Antibody Fv designs against the 2-oxoglutarate ferredoxin oxidoreductase delta subunit

Target, the bacterial 2-oxoglutarate ferredoxin oxidoreductase delta subunit (residues unprefixed): MAKARGRIEVDIDRCKGCGICLNACPLDLLEMDPDTINVKGYQPMRIHSPEKCIGCTNCALMCPDVVITVERL

Starting Fv (heavy chain H:, light chain L:, each numbered sequentially): VH: QVQLVQSGAEVKKPGASVKVSCKAFGYTYTDHHMHWVRQAPGQGLEWVGWIYFGRGITNYAQKFQGRVTMTRDTSISTAYMELSRLRSDDTAVYYCARGYLGSSRLAIWGQGTMVTVSS VL: DIQMTQSPSSVSASVGDRVTIACRASESIFLFVNWYQQRPGKAPQLLIYASDYLESGVPSRFSGSGSGTDFTLTINSLQPEDFATYYCQQTRYPPYTFGGGTKLEIK

A model of the two together, with the target as the first chain:
Amino acid sequence: MAKARGRIEVDIDRCKGCGICLNACPLDLLEMDPDTINVKGYQPMRIHSPEKCIGCTNCALMCPDVVITVERL
Amino acid sequence: QVQLVQSGAEVKKPGASVKVSCKAFGYTYTDHHMHWVRQAPGQGLEWVGWIYFGRGITNYAQKFQGRVTMTRDTSISTAYMELSRLRSDDTAVYYCARGYLGSSRLAIWGQGTMVTVSS
Amino acid sequence: DIQMTQSPSSVSASVGDRVTIACRASESIFLFVNWYQQRPGKAPQLLIYASDYLESGVPSRFSGSGSGTDFTLTINSLQPEDFATYYCQQTRYPPYTFGGGTKLEIK
Repeated sequence: MAKARGRIEVDIDRCKGCGICLNACPLDLLEMDPDTINVKGYQPMRIHSPEKCIGCTNCALMCPDVVITVERL
Repeated sequence: QVQLVQSGAEVKKPGASVKVSCKAFGYTYTDHHMHWVRQAPGQGLEWVGWIYFGRGITNYAQKFQGRVTMTRDTSISTAYMELSRLRSDDTAVYYCARGYLGSSRLAIWGQGTMVTVSS
Repeated sequence: DIQMTQSPSSVSASVGDRVTIACRASESIFLFVNWYQQRPGKAPQLLIYASDYLESGVPSRFSGSGSGTDFTLTINSLQPEDFATYYCQQTRYPPYTFGGGTKLEIK
């Protein structure tokens, strides 16, 4: 169970940089991307250590703008 | 490593307010959630709420809604928790805590601030 | 709000013993449980996150397990420094409630 794997994708241009998803990750894998400002002027989310994602979907569930897609591998 | 240092102990009368500070030292990501957790003497841990440093968004446990205000000053890496209309059952140690990046994996804790409410 | 029911409230054990502490959530929280150790007069310290992930620097005699509603913390071969109070915390949905604690005392 703890060895499930996942992958997330962020719709960068729709992310408003609210930070809610960061708190939703049980493994502390998410950050606001320090190197990117999207077309709307926001700093989008990115995953710091994608190989550690377990596909739990909590980040996507908590996103108010519905910009995160989770794939179970 | 990140270290959280909190303001000193407070003694307050019922009906007053208290504002506790929590300053981060060391290199870390600046966009994170700071959680506040309290513990009455001899009792367990109670989650109060969090503030997201990036945009100042807050989330409070319903029990504290209307009495707690969390703020932050990003220029000095400091979070604040203010609790108003104090009563004796607010007597507790108040902790700040955070994850390394910004999650509820609370790996980093302040030393605690004792707030005593007595007449 | 999600309630976390922690048991036992206290346990007496000897150095070298194996101790198991349980938490039950009032609704499914998948793997979203952290475990903390708190020594008297000190801040809590994170031991386990996401049910069974060991925090860096925590001895391997600590382990976590469970998913859904039933979770356990196990200490294999209890050491003198392990006599403390232990808390679980759910991290699925705010408010991020804690269990009531388990005080581990030396026999």

All structures and mutation effects were computational predictions, not measurements.

1. H:p.Trp50Arg and L:p.Arg92His replaced a tryptophan that grazed target Asn23 and an arginine that grazed Asn58 and Leu61. When they were introduced, the predicted complex was far weaker. No reliable pose emerged to explain why.

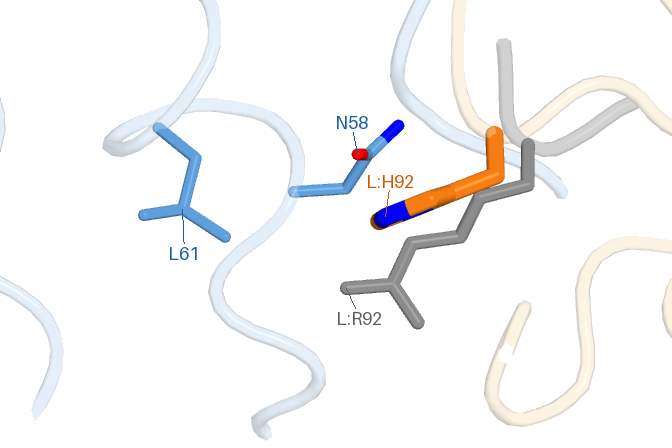
L:p.Arg92His near Asn58 and Leu61, with the old side chain gray, the new one orange and target residues blue. Each close-up shows one of several predicted models, with close polar atoms joined by dashes; the text counts only contacts that most of the models share.

2. H:p.Tyr52Phe and H:p.Leu101Thr changed a ring lying on Cys18 and Gly19 and a leucine against Asp28, Leu29 and His48. They likely favored complex formation, and this mutant became the parent sequence. H:Phe52 also reached Met32, while H:Thr101 added hydrogen bonds to Asp28 and the Leu30 backbone, although nearby CDR-H3 bonds were lost. A nonpolar ring plausibly suited methionine, and a hydroxyl the carboxylate.

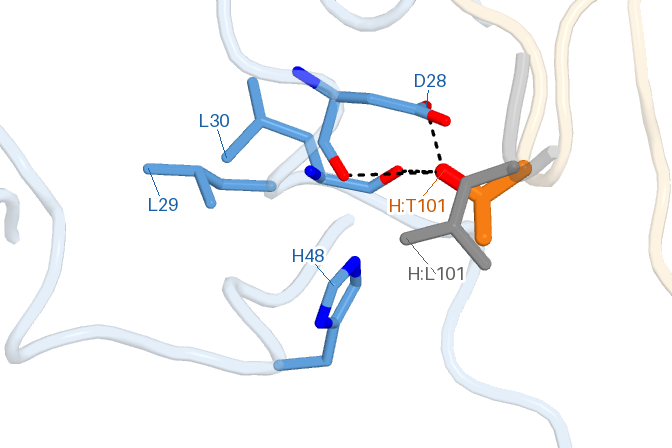
H:p.Leu101Thr with target Asp28, Leu29, Leu30 and His48.

3. L:p.Asp52Phe and L:p.Tyr53Asn replaced the salt-bridge partner of Lys3 and a ring resting on Lys3 and Leu27. Afterward, the modelled binder held the target more loosely than the parent sequence did. L:Phe52 found no lasting contact and L:Asn53 only brushed Leu27, suggesting that the charge pair, the aromatic packing or both had helped.

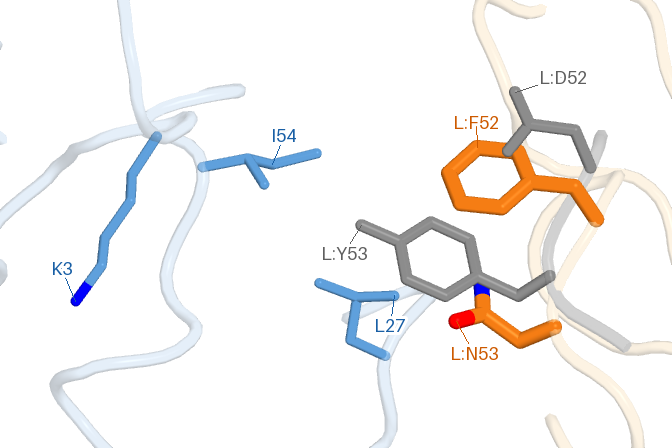
L:p.Asp52Phe and L:p.Tyr53Asn with target Lys3, Leu27 and Ile54.

4. H:p.Gly99His and L:p.Tyr96Gln altered residues in marginal contact with Asp28 and Asn23, respectively. With both introduced, predicted binding was about the same, and the parent sequence stayed. Each new residue hydrogen-bonded to its neighbor on the target, perhaps offsetting lost bonds from H:His33 to Asn23 and from the H:Tyr100 and H:Thr101 backbones to Asp28.

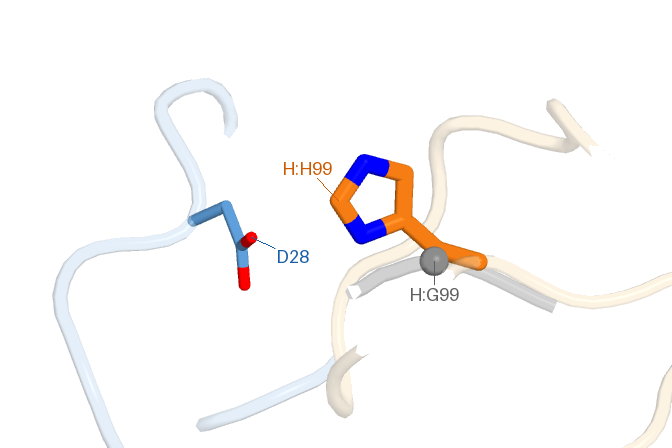
H:p.Gly99His with target Asp28.

5. H:p.Phe52Asn and L:p.Ala50Ser changed the ring covering Cys18, Gly19 and Met32 and an alanine against Pro26. They likely disfavored complex formation strongly. The pose was uncertain, but polar groups may have been a poor match for these nonpolar contacts.

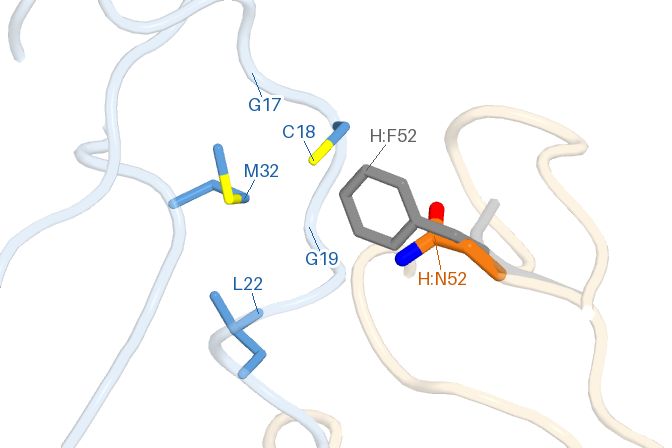
H:p.Phe52Asn with target Cys18, Gly19 and Met32.

6. H:p.Phe52Arg and H:p.Thr101Arg replaced the same ring and the threonine bonded to Asp28 and Leu30. Afterward, the binder was predicted to hold on more loosely. H:Arg52 bonded to the Gly17 backbone but left Gly19. H:Arg101 traded the threonine's side-chain bonding for a Glu31 salt bridge and a bond to His48. Placing a charge against Met32 may have cost more than these repaid.

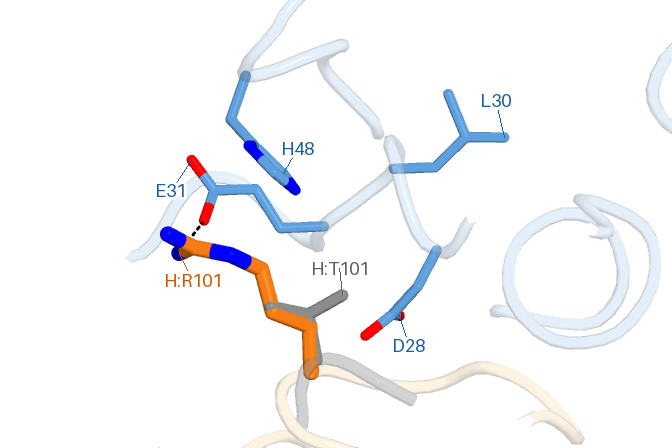
H:p.Thr101Arg with target Asp28, Leu30, Glu31 and His48.

7. H:p.Tyr100Trp, H:p.Thr101Val and H:p.Ser103Arg changed CDR-H3 residues that all hydrogen-bonded to Asp28. When they were introduced, the computed complex was far weaker. H:Trp100 and H:Val101 largely disengaged, while H:Arg103 reached Leu22 and Leu30 and held Asp28 through its own backbone. The loop's close polar fit around Asp28 had probably been disrupted.

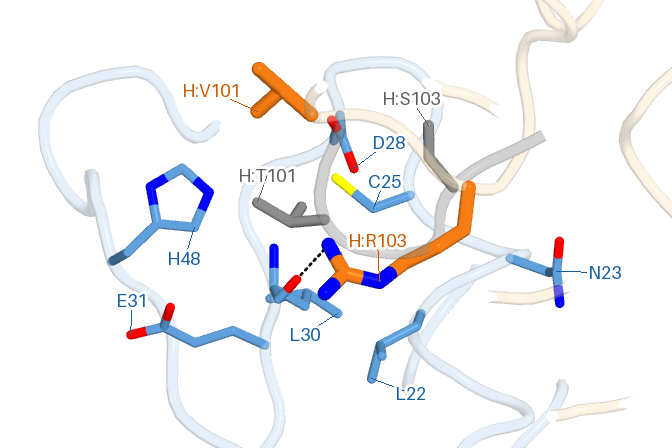
H:p.Ser103Arg and H:p.Thr101Val with target Leu22, Asp28, Leu30 and His48.

8. H:p.Arg55Tyr and H:p.Gly99Tyr replaced an arginine bonded to the Lys16 backbone and the glycine skimming Asp28. They likely disfavored complex formation. The rings settled against Gly17 and Asp28, respectively, but the Lys16 bond disappeared, as did those from H:His33 to Asn23 and H:Tyr100 to Asp28. The added packing apparently did not compensate.

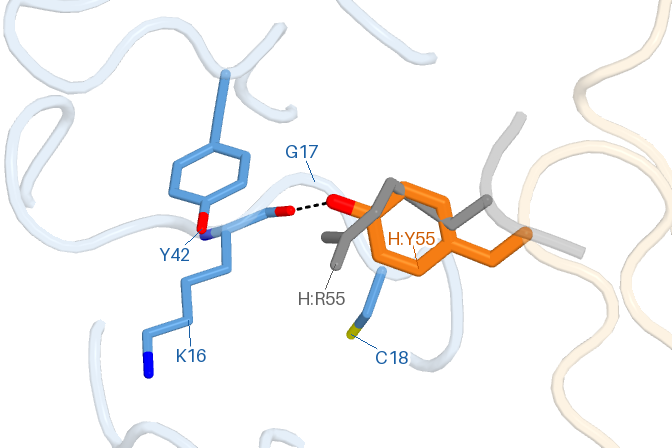
H:p.Arg55Tyr with target Lys16, Gly17, Cys18 and Tyr42.

9. H:p.Phe52Tyr and H:p.Ser104Arg altered the ring on Cys18, Gly19 and Met32 and a serine hydrogen-bonded to Asn23. Afterward, the predicted hold was far looser than that of the parent sequence. No dependable pose was found, so crowding by the long arginine near Asn23 remained a guess.

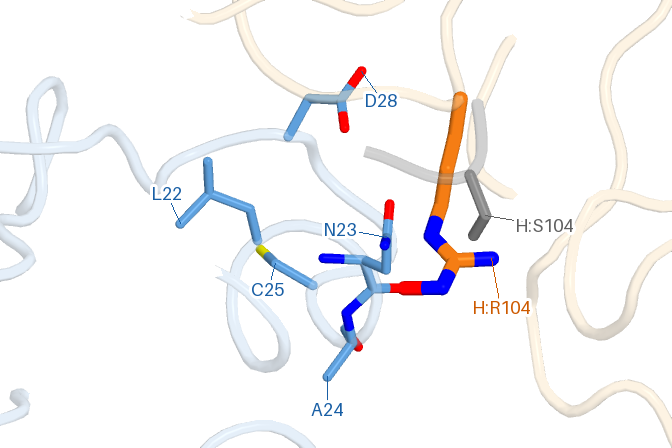
H:p.Ser104Arg with target Leu22, Asn23, Ala24, Cys25 and Asp28.

10. H:p.Phe52His and H:p.Tyr100Gly changed that ring again, along with a tyrosine whose backbone bonded to Asp28. With both in place, the complex was expected to be much weaker. Its geometry was unresolved; histidine's polarity or a more flexible glycine-containing loop could have contributed.

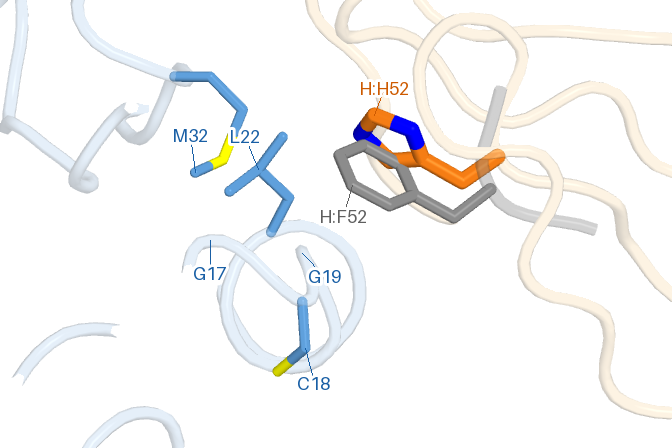
H:p.Phe52His with target Cys18, Gly19 and Met32.

11. H:p.Gly99Leu, H:p.Gly102Ala and L:p.Tyr53Asn replaced glycines lightly touching Asp28, the second also Leu22 and Asn23, and the ring on Lys3 and Leu27. They likely disfavored complex formation by a wide margin. H:Ala102 met Glu31, but H:Thr101 lost its side-chain bond to Asp28 and its bond to Leu30. H:Leu99 and L:Asn53 made little or no contact. The added nonpolar bulk may have displaced CDR-H3.

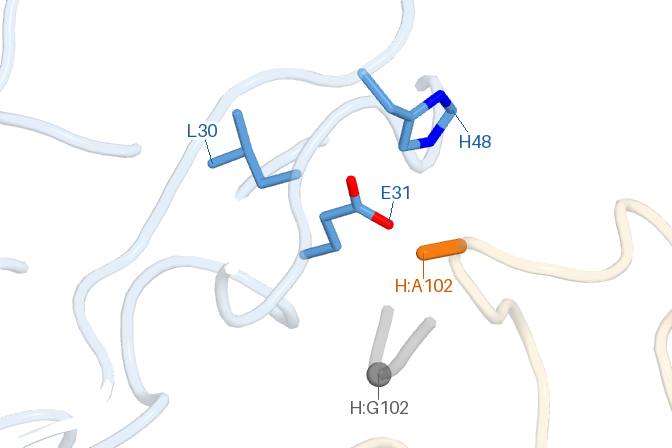
H:p.Gly102Ala with target Leu30, Glu31 and His48, the parent superimposed on the mutant's pose.

12. H:p.His33Leu and H:p.Thr101Arg replaced a histidine bonded to Gly19 and Asn23 and the threonine bonded to Asp28 and Leu30. Afterward, the modelled binder held on about as tightly as the parent sequence, which was retained. H:Leu33 lay against Asn23, and H:Arg101 kept its backbone bond to Asp28 while pairing with Glu31, possibly balancing the lost bonds. This pointed to H:Arg52 as the likelier liability in mutant 6.

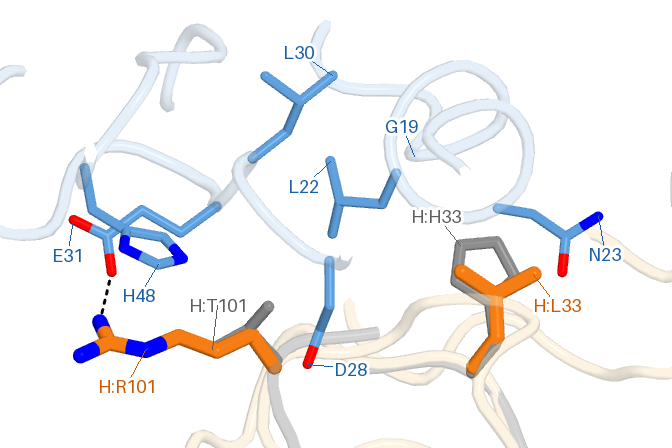
H:p.Thr101Arg and H:p.His33Leu with target Gly19, Asn23, Asp28, Glu31 and His48.

13. H:p.Ile57Thr and H:p.Tyr100Arg changed an isoleucine against Cys18 and the tyrosine whose backbone held Asp28. When they were introduced, the predicted complex was tighter, and both entered the parent sequence. H:Thr57 only grazed Cys18, H:Arg100 kept the backbone bond, and new bonds joined H:Thr101 to His48 and the H:Ser103 backbone to Asp28. Positive charge near Asp28 may have helped, although no salt bridge appeared.

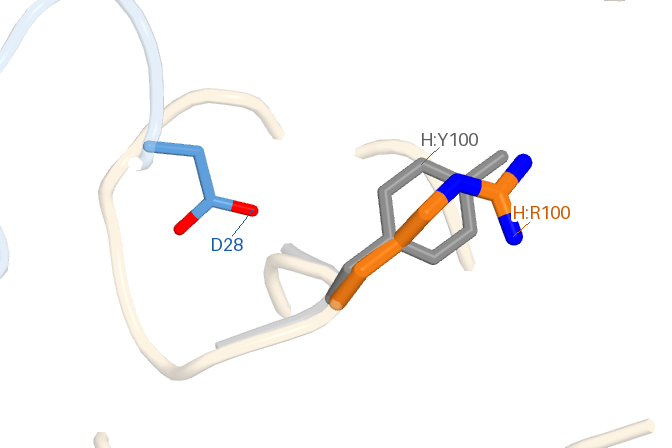
H:p.Tyr100Arg with target Asp28.

14. H:p.Asp31Asn, H:p.Trp50Asn and L:p.Phe30Tyr altered residues that rested on Met32, brushed Asn23 and covered Cys56, respectively. They likely favored complex formation, and all were carried forward. Those contacts persisted, H:Asn31 gained a hydrogen bond to Gln43, and the L:Arg92 backbone bonded to Asn58. The neutral amide at H:31 may have suited its surroundings better than a carboxylate, but its contribution was not isolated.

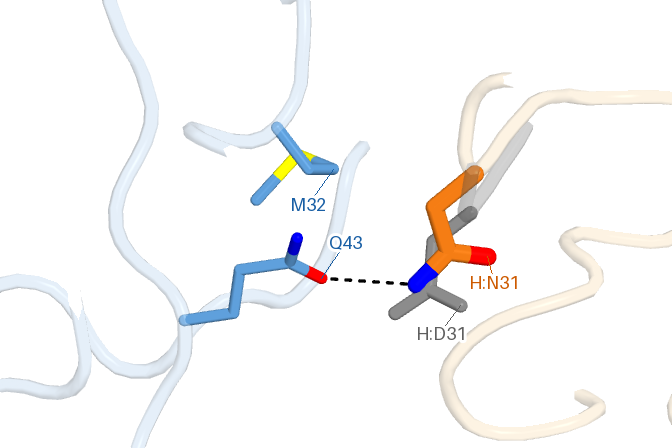
H:p.Asp31Asn with target Met32 and Gln43.

15. H:p.His33Ala, H:p.Asn50Trp and H:p.Phe52Tyr replaced a histidine bonded to Asn23, an asparagine grazing it, and the ring on Cys18, Gly19 and Met32. Afterward, the computed hold was looser. H:Trp50 pressed against Ile20 and Asn23, and H:Tyr52 also reached Leu22, but H:Ala33 lost the Asn23 bond. That loss or the added hydroxyl may have outweighed the broader packing.

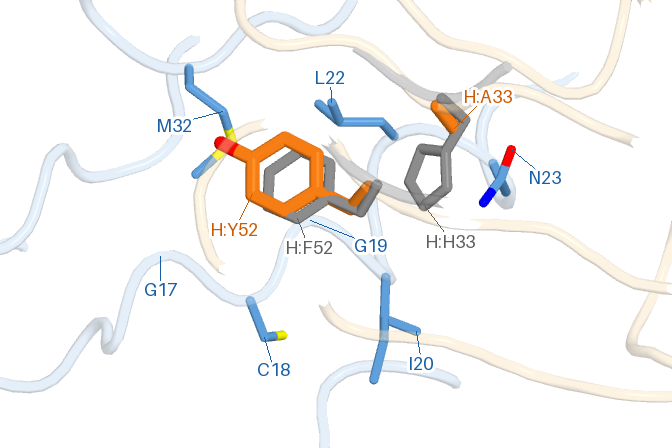
H:p.Phe52Tyr and H:p.His33Ala with target Cys18, Gly19, Leu22, Asn23 and Met32.

16. H:p.Phe52Tyr and H:p.Arg100Tyr restored the starting residues at the Cys18, Gly19 and Met32 patch and at a backbone bond to Asp28. When they were introduced, the predicted complex was weaker. The contacts were unchanged and did not explain the difference.

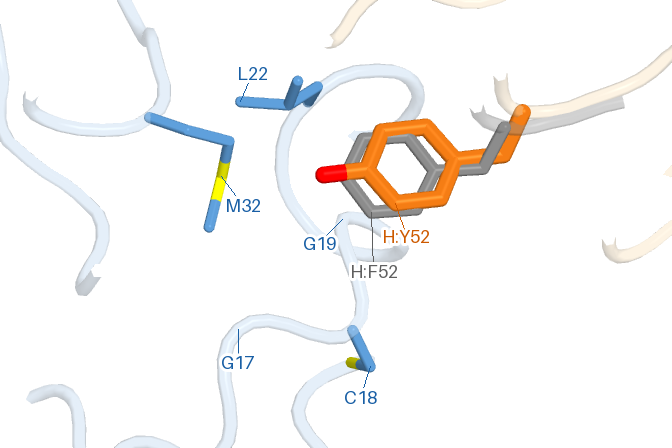
H:p.Phe52Tyr with target Cys18, Gly19 and Met32.

Mutant 14 was the best design, with a confidently modelled interface and far better predicted binding than the start. It carried H:p.Asp31Asn, H:p.Trp50Asn, H:p.Tyr52Phe, H:p.Ile57Thr, H:p.Tyr100Arg, H:p.Leu101Thr and L:p.Phe30Tyr.

Final Fv: VH: QVQLVQSGAEVKKPGASVKVSCKAFGYTYTNHHMHWVRQAPGQGLEWVGNIFFGRGTTNYAQKFQGRVTMTRDTSISTAYMELSRLRSDDTAVYYCARGRTGSSRLAIWGQGTMVTVSS VL: DIQMTQSPSSVSASVGDRVTIACRASESIYLFVNWYQQRPGKAPQLLIYASDYLESGVPSRFSGSGSGTDFTLTINSLQPEDFATYYCQQTRYPPYTFGGGTKLEIK

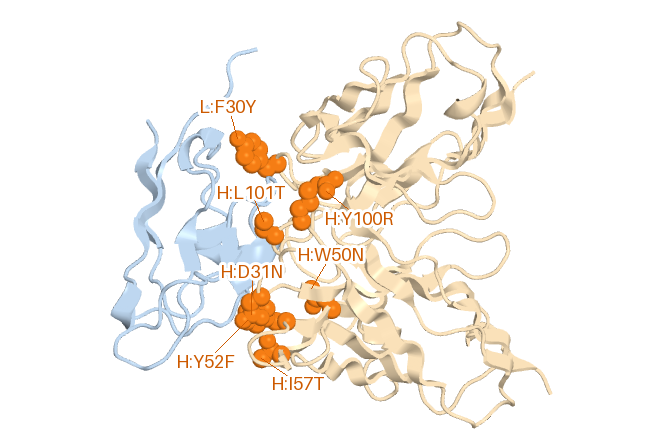
The final complex, with the target pale blue, the binder pale orange and side chains differing from the start as orange spheres.

Because no mutation was tested alone, the preferences at single positions remained inferences. The predictions favored a CDR-H3 that surrounded Asp28 with backbone and hydroxyl hydrogen bonds, using H:Arg100, H:Thr101 and the small H:Gly102, H:Ser103 and H:Ser104, the last bonding to Asn23. They favored nonpolar H:Phe52 over Cys18, Gly19 and Met32; every mutant that replaced it fared worse. The preferred polar partners were H:His33 and H:His35 for Asn23, H:Asn31 for Gln43, H:Arg55 for the Lys16 backbone and L:Asp52 for Lys3. Aromatic rings at L:30, L:32, L:49 and L:53 covered Pro26, Leu27 and Cys56.

H:His99 and H:Arg101 were each tolerated in one combination, without net gain. The predictions disfavored combinations that put polar groups at H:52 or arginine at H:50, removed the L:Tyr53 ring, placed leucine or tyrosine at H:99, or enlarged H:102 through H:104.